User: The target is a BLUF domain-containing protein from Sphingomonadales.

Target sequence: MLSVTYVSVADPLISDEDIVAILVSARRNNARDELTGALVYNGHNFLQLLEGPDDRVEACLAVIRDDPRHSGMVEVRRRAVETRDFGEWAMLYDPRFEWRGDGLARLAANGRIDAQDERIFANFMALGRRPRVG

Starting minibinder: MGRVIKVDKKEETVPLYPGTNIIVILYKSSSKEVEIEKLSKNINVEKTIDRENNIIWVRTDKPGYLKVRVID

Computed backbone of the complex, before any changes:
């Protein structure tokens, strides 16, 4: 299996309703294609992790890269994996992500994620606006 | 404003716009050192360098220019 992490630019005027619409679409498409993953939003960018069969991950990335609605998308990490970190979620999203280094890992299937991915997520969230708990 | 920049050259000049600039900088794993230099006065640069992933996470809040320098 393949695990790929990528960053994209969020619309400056994006709303919570827009994010819900993105999640609904991503969850449906991922369930169809045997993909799992996570999405975090830092107020300026999205960071997404996608995991699953190599050919399905690559096909999904190709569609995203060719879609004119996606801007600034860049892959930041890719690795071959034997197990899924987010296998219970077509797309995990928590708007109340905590900045304690292991916040996202607590929602992963085994309570752990890859240490380098965890650093990427933590550093990404530290740059952006902190979401309010609510 | 969020941006992602791949640094393919030994150095790259990065423009900064008014307001918040969030910049994700990717550099080659073969690089020995990566440096951020302020080319403009009165800019405050917050950065975190993740050398294992070859990423520099940058936030600034003033217009100006940064230079990203890669040392092989």
């Amino acid at each position: 299996m393949l695990s790929v992490t990528y960053v994209s630019v969020a619309d400056p005027l994006i709303s919570d309703e827009d994010i819900v619409a993105i999640l609904v679409s991503a969850r449906r498409n991922n369930a169809r294609d045997e993909l799992t993953g996570a999405l975090v939003y830092n107020g300026h960018n999205f960071l997404q992790l996608l995991e699953g069969p190599d050919d399905r991950v690559e096909a999904c990335l190709a569609v995203i890269r060719d879609d004119p609605r996606h801007s600034g998308m860049v892959e930041v990490r890719r690795r071959a994996v034997e197990t899924r970190d987010f296998g219970e979620w077509a797309m995990l999203y928590d708007p109340r992500f905590e900045w304690r280094g292991d916040g996202l890992a607590r929602l992963a299937a085994n309570g752990r994620i890859d240490a380098q991915d965890e650093r990427i997520f933590a550093n990404f969230m530290a740059l952006g606006r902190r979401p309010r708990v609510g | 404003m969020g941006r992602v920049i791949k640094v393919d050259k030994k150095e790259e000049t990065v423009p900064l716009y008014p307001g918040t600039n969030i910049i994700v900088i990717l550099y080659k794993s073969s690089s020995k050192e990566v440096e951020i230099e302020k080319l403009s006065k009165n800019i405050n640069v917050e950065k975190t360098i993740d050398r294992e992933n070859n990423i520099i996470w940058v936030r600034t809040d003033k217009p100006g220019y940064l230079k990203v320098r890669v040392i092989d």

Model: All structures and outcomes here are computed predictions, not measurements, and real binding may differ.

User: For the first trial, tell me whether G2→M in the binder affects binding.

Model: It seems to: predicted binding weakens. G2 sits in a binder loop and only grazes the target's V9 and N45. With methionine there is no reliable pose, so the cause is uncertain, though a side chain may be hard to fit where glycine had none.

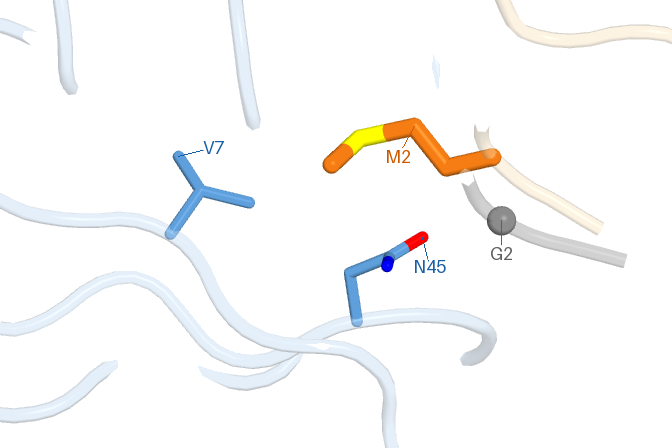
G2→M beside target V7 and N45, with the old side chain in gray, the new one in orange and target residues in blue. Only one of the repeated predictions is pictured each time, with dashes for its possible hydrogen bonds; the description keeps to bonds found in a majority of the models.

User: State how I22→K with N53→D alters the interaction.

Model: The predicted interaction is greatly diminished. Binder I22, on strand 3, rests against target H44 and L127. The binder's loop residue N53 hydrogen-bonds to the backbone of target Q116 and touches Q116 and I120. The variant cannot be placed with confidence. Both mutations put charge near hydrophobic surface, and either could be responsible.

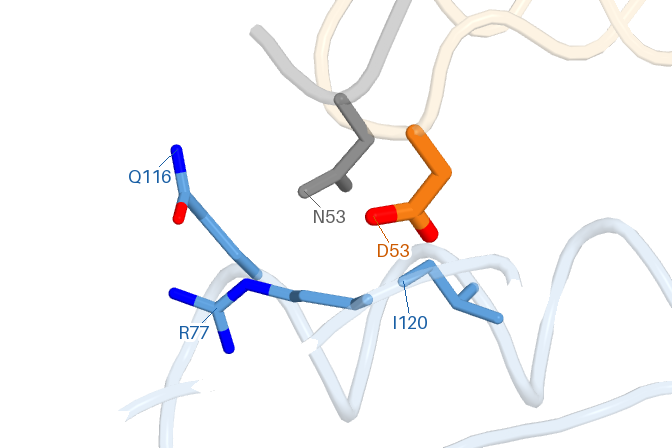
N53→D with target R77, Q116 and I120, the variant overlaid on the earlier design's pose.

User: Is G2→W a neutral change as far as binding goes?

Model: No, it's predicted to be detrimental. Glycine's light contact with target V9 and N45 gives way to an uncertain pose. Since methionine also loses, this spot may lack room for bulk or need glycine's flexibility.

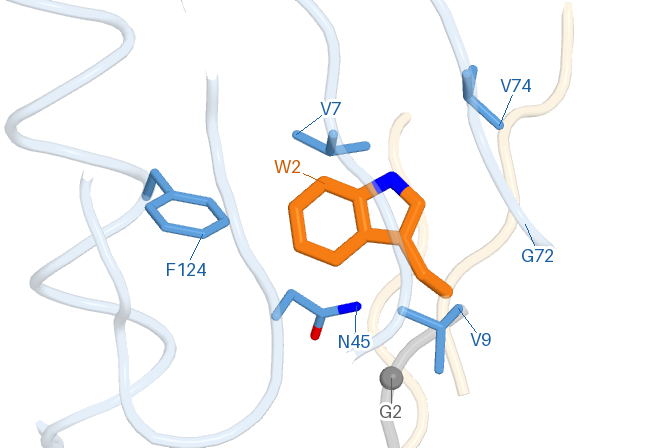
G2→W among target V7, V9, N45, G72, V74 and F124.

User: I'm curious whether W57→K leaves the target bound more firmly.

Model: No, far less firmly in the prediction. W57, on binder strand 6, lies across target I120, N123, F124 and L127, and with lysine no dependable pose emerges. A thin, charged side chain is probably a poor substitute for a broad ring on this largely hydrophobic patch.

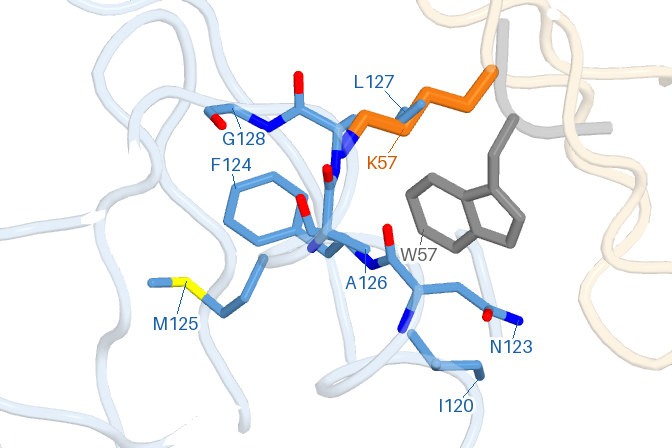
W57→K overlaid on the earlier pose, with target residues including I120, N123, F124 and L127.

User: Where does D50→Y land relative to the working design?

Model: Far below it in predicted binding, so the starting sequence remains the working design. D50, on binder strand 5, only brushes target R119, I120 and N123, yet the tyrosine variant has no clear placement. Such faint contacts don't explain the drop, although crowding or losing a negative charge near R119 might.

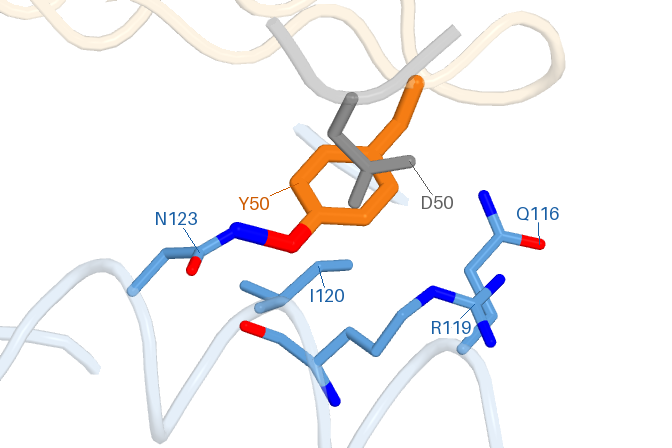
D50→Y with target Q116, R119, I120 and N123.

User: Tell me whether V4→I with K6→Q affects binding.

Model: It seems to: predicted binding improves, and both mutations enter the working design. Both lie on binder strand 1. V4 touches target V7 and V74, and the larger I4 also reaches S8 and V9. Q6 leans on V74 as lysine did, while binder N53 loses its hydrogen bond to the target's Q116 backbone. Fuller packing at position 4 is a plausible reason, but the trial doesn't separate the mutations.

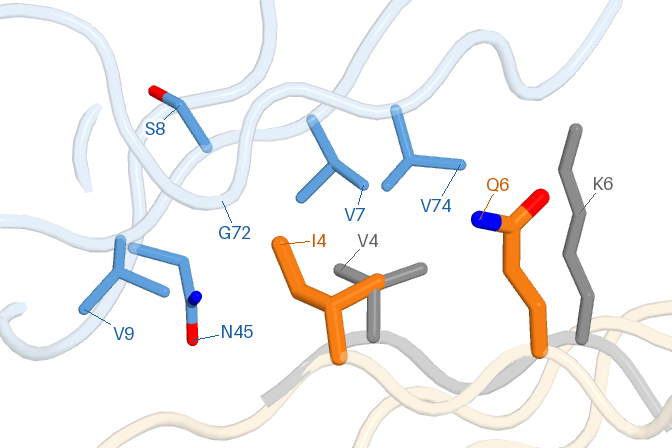
V4→I and K6→Q with target V7, S8, V9, N45, G72 and V74.

User: How does T48→N with I49→V alter the interaction?

Model: The modelled interaction is diminished. On binder strand 5, position 48 skims target N123 before and after, and position 49 has no lasting target contact either way. Binder R59 shifts its packing from target R130 to L127. These small differences offer no clear cause.

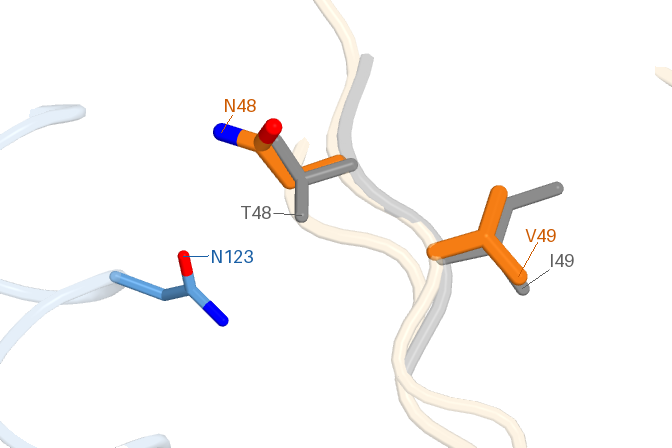
T48→N and I49→V with target N123.

User: Is T48→N with R59→Y neutral?

Model: No, the pair is computed to be detrimental. Binder N48 hydrogen-bonds to target N123, which threonine hardly reaches. On binder strand 6, Y59 keeps arginine's packing against target R130 and removes a meeting of like charges, but gives up the hydrogen bond to the target's L127 backbone. That loss may outweigh the gains, though either mutation could be the cause.

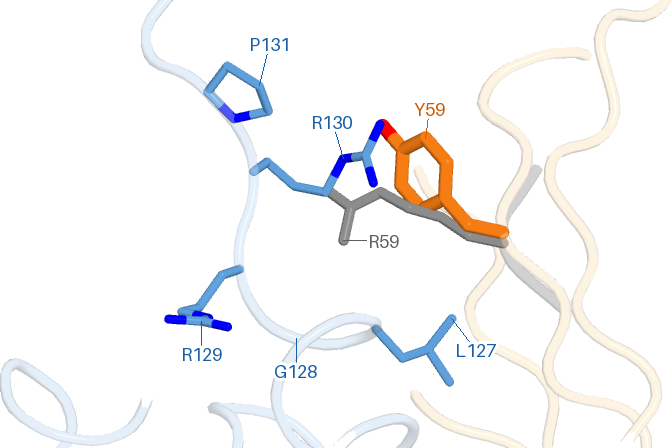
R59→Y with target L127, G128, R129, R130 and P131.

User: Does N53→D with W57→F hold the target more firmly than the working design does?

Model: No, much less firmly, by prediction. In the working design, binder N53 hydrogen-bonds to target R77 and touches I120, while binder W57 covers I120, N123, F124 and L127. The variant yields no trustworthy pose. Aspartate might seem to suit R77, and phenylalanine stays aromatic, but burying a charge or shrinking the ring could each be costly.

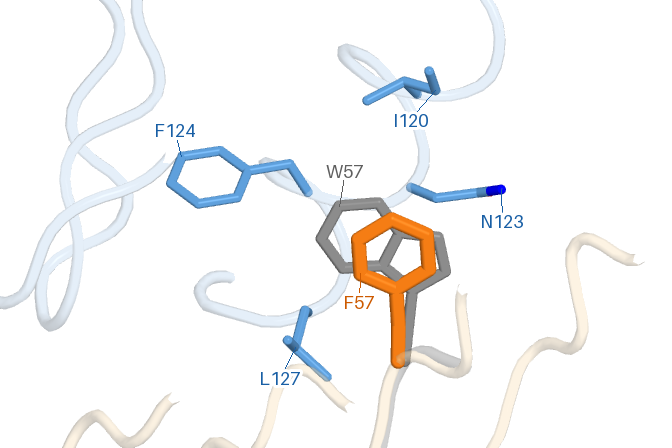
W57→F with target I120, N123, F124 and L127.

User: Where does N53→Q alone land?

Model: Far below the working design in the predictions. Asparagine's contacts with target R77 and I120 give way to an unresolved pose. Glutamine carries the same amide one carbon farther out, which suggests that the placement of this group matters in the binder loop.

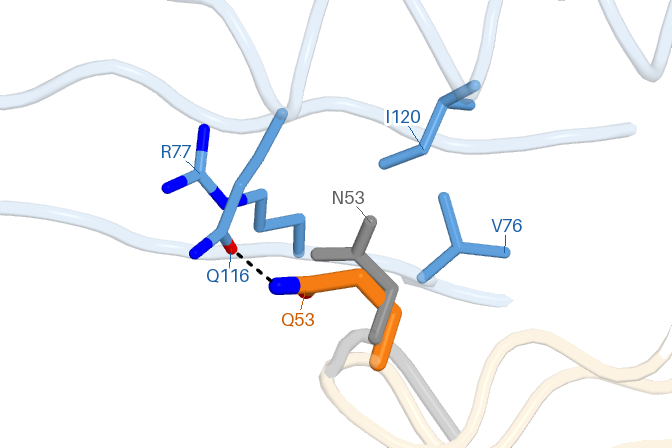
N53→Q with target V76, R77, Q116 and I120.

User: Tell me whether D50→G with I55→F affects binding.

Model: It seems to: predicted binding weakens sharply. In the working design, binder D50 forms a salt bridge with target R119, and binder I55, on strand 6, nestles against V76 and I120. The variant has no convincing pose. Glycine cannot make the bridge and phenylalanine may overfill the space, but their effects can't be told apart.

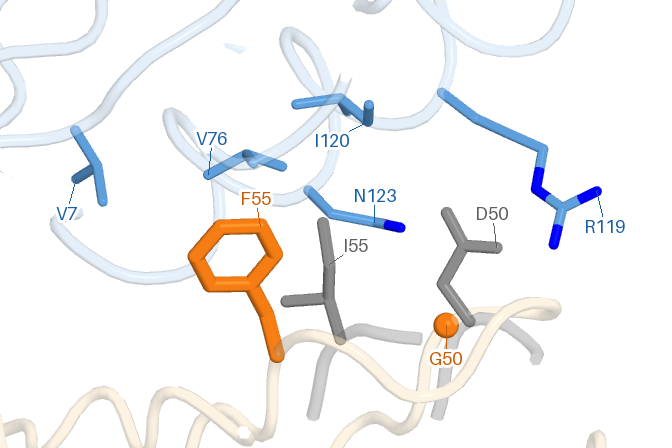
I55→F and D50→G overlaid on the earlier pose, with target V7, V76, R119, I120 and N123.

User: State how D50→E with N53→M alters the interaction.

Model: It is diminished in the model. Binder E50 keeps the salt bridge to target R119 and adds a hydrogen bond to N123. Binder M53 lies against R77, Q116 and I120 but lacks asparagine's hydrogen bond to R77.

Elsewhere, binder T20 gains target L127, binder I22 trades H44 for N45 and F124, binder L26 leaves V74, and binder E52 loses its salt bridge to R119. The lost polar contacts may matter more than the new ones, though neither mutation is isolated.

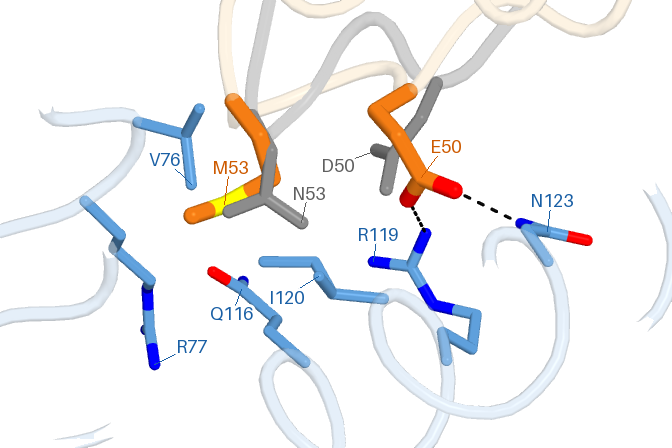
N53→M and D50→E with target V76, R77, Q116, R119, I120 and N123.

User: Is R59→K a neutral change?

Model: No, it's expected to be detrimental. Binder R59 hydrogen-bonds to the target's L127 backbone and lies against R130, whereas lysine merely grazes L127. Binder N53 gains contact with target Q116 without making up the difference. Since the charge is unchanged, arginine's reach and hydrogen bonding are probably what count.

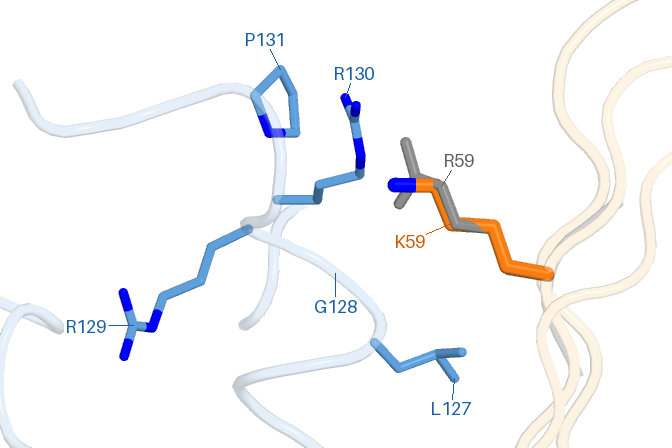
R59→K with target L127, G128, R129, R130 and P131.

User: I'm curious whether R3→N leaves the target bound more firmly.

Model: No, about as firmly in the prediction, so the working design keeps R3. Either residue, on binder strand 1, only brushes target N45. Binder I4, V24 and T48 gain contact with target N45, V74 and N123 respectively, while binder I22 leaves H44 and binder L26 leaves V74, with no evident net effect.

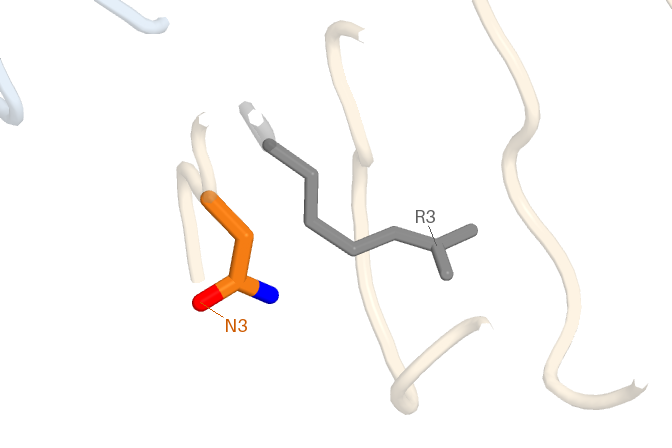
R3→N, with no target residue near enough to be drawn.

User: Where does T48→N land on its own?

Model: Below the working design in predicted binding. Both residues make only glancing contact with target N123, and binder R59 loses its packing against target R130. The direct contacts explain little, but threonine generally suits a strand better than asparagine does. This mutation may also have contributed to the losses in its earlier pairings.

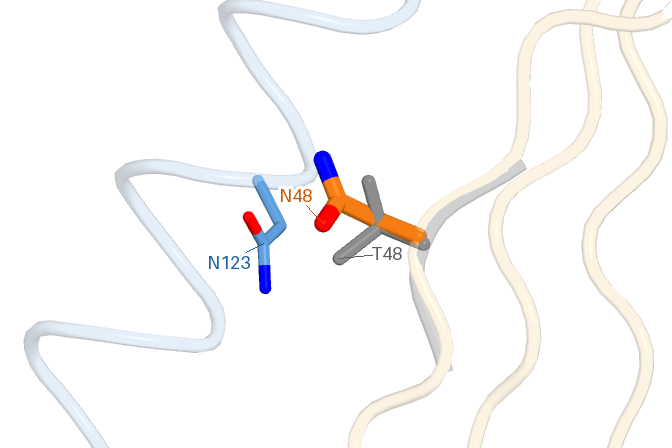
T48→N with target N123.

User: Tell me whether R3→M with I22→E affects binding.

Model: It seems to: modelled binding weakens. Binder M3 stays peripheral, skimming target V9 as well as N45. Binder E22 keeps target H44, hydrogen-bonds to N42 and makes a backbone hydrogen bond with N45, but lacks isoleucine's contact with L127. Binder R59 also loses its bond to the L127 backbone and its packing against R130. A looser grip around L127 could explain the pair's result.

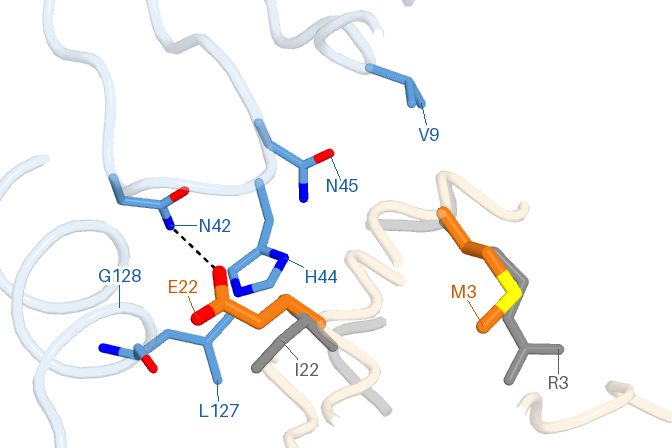
I22→E and R3→M with target V9, N42, H44, N45, L127 and G128.

User: How does D50→G with V58→L alter the interaction?

Model: The computed interaction is greatly diminished. Binder D50 pairs with target R119, while V58, on binder strand 6, scarcely reaches target L127. The variant can't be positioned reliably. Both trials containing D50→G fare very poorly, hinting at the lost salt bridge or a destabilized strand, but neither tests it alone.

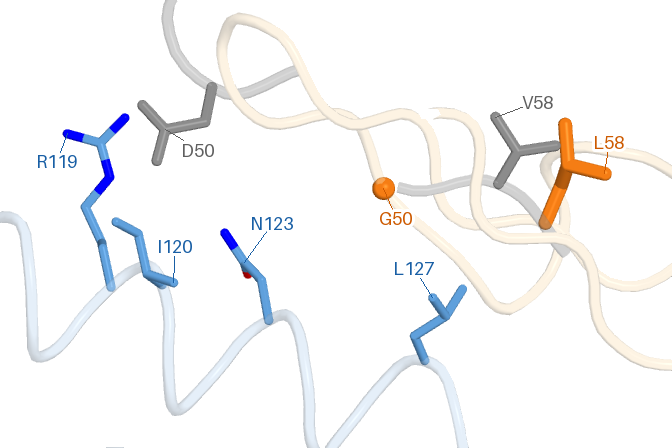
D50→G and V58→L overlaid on the earlier pose, with target R119, I120, N123 and L127.

User: Is N21→H neutral for binding?

Model: No, it's predicted to be strongly beneficial, and it joins the working design. N21, on binder strand 3, has no stable target contact, and histidine only grazes target L127. Around it, binder G2 gains a backbone hydrogen bond to target N45, binder T20 meets L127, and binder I22 exchanges H44 for V7, while binder L26 leaves V74. The benefit therefore looks indirect, perhaps from seating neighboring residues better.

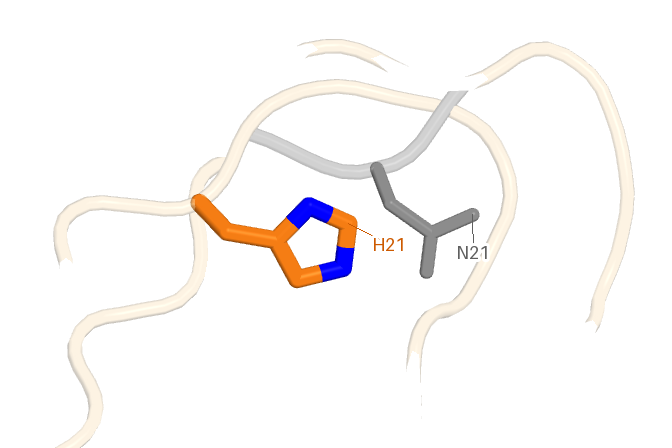
N21→H with the old binder overlaid on the new pose and no target residue near enough to be drawn.

User: Does Q6→F with V24→A leave the target bound more firmly?

Model: No, far less firmly according to the prediction. Binder Q6 on strand 1 and V24 on strand 3 both press against target V74, and the variant has no credible pose. Enlarging one while trimming the other may spoil the fit around V74, though either mutation could dominate.

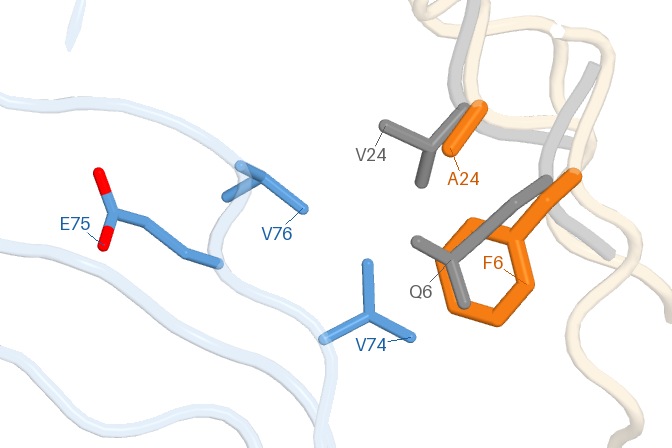
Q6→F and V24→A overlaid on the earlier pose, with target V74, E75 and V76.

User: Which design is best overall?

Model: The one carrying V4→I, K6→Q and N21→H. It is predicted to bind far better than the start, with a confidently modelled interface.

Its sequence: MGRIIQVDKKEETVPLYPGTHIIVILYKSSSKEVEIEKLSKNINVEKTIDRENNIIWVRTDKPGYLKVRVID

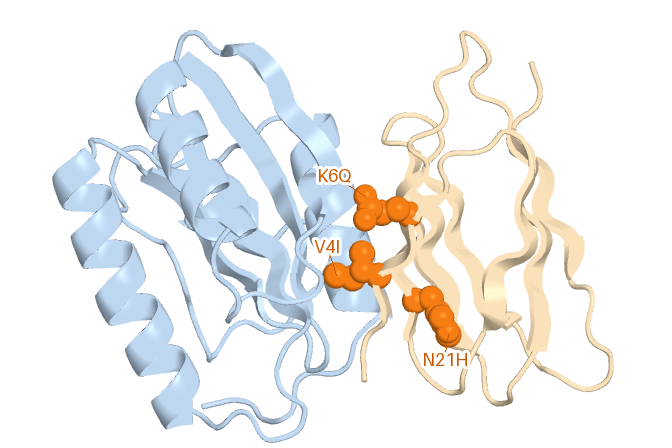
The whole final complex, with the target in pale blue, the binder in pale orange and side chains that differ from the start as orange spheres.

User: What does this target want from a binder?

Model: The predictions favor well-fitted hydrophobic side chains at the center of the interface. Binder W57 spreads a large ring over the target helix at I120, N123, F124 and L127. The binder's isoleucines supply branched packing: I55 against target V76 and I120, I22 against V7, N45, F124 and L127, and I4 against V7, S8, V9 and V74. Binder Q6 and V24 also meet target V74.

Around that center, they favor polar groups with a particular reach. Acidic binder residues D50 and E52 pair with target R119, the short amide of binder N53 hydrogen-bonds to target Q116, and binder R59 reaches the target's L127 backbone. They also favor glycine at binder position 2, histidine at 21 and threonine at 48, despite little side-chain contact.

The predictions argue against bulk at binder position 2, asparagine at 48, tyrosine at 50, lysine at 57, and even the conservative N53→Q and R59→K. Charge at 22, glycine at 50, aspartate at 53, phenylalanine at 55 or 57, and reshaping positions 6 and 24 also look unfavorable, though that evidence comes only from paired mutations.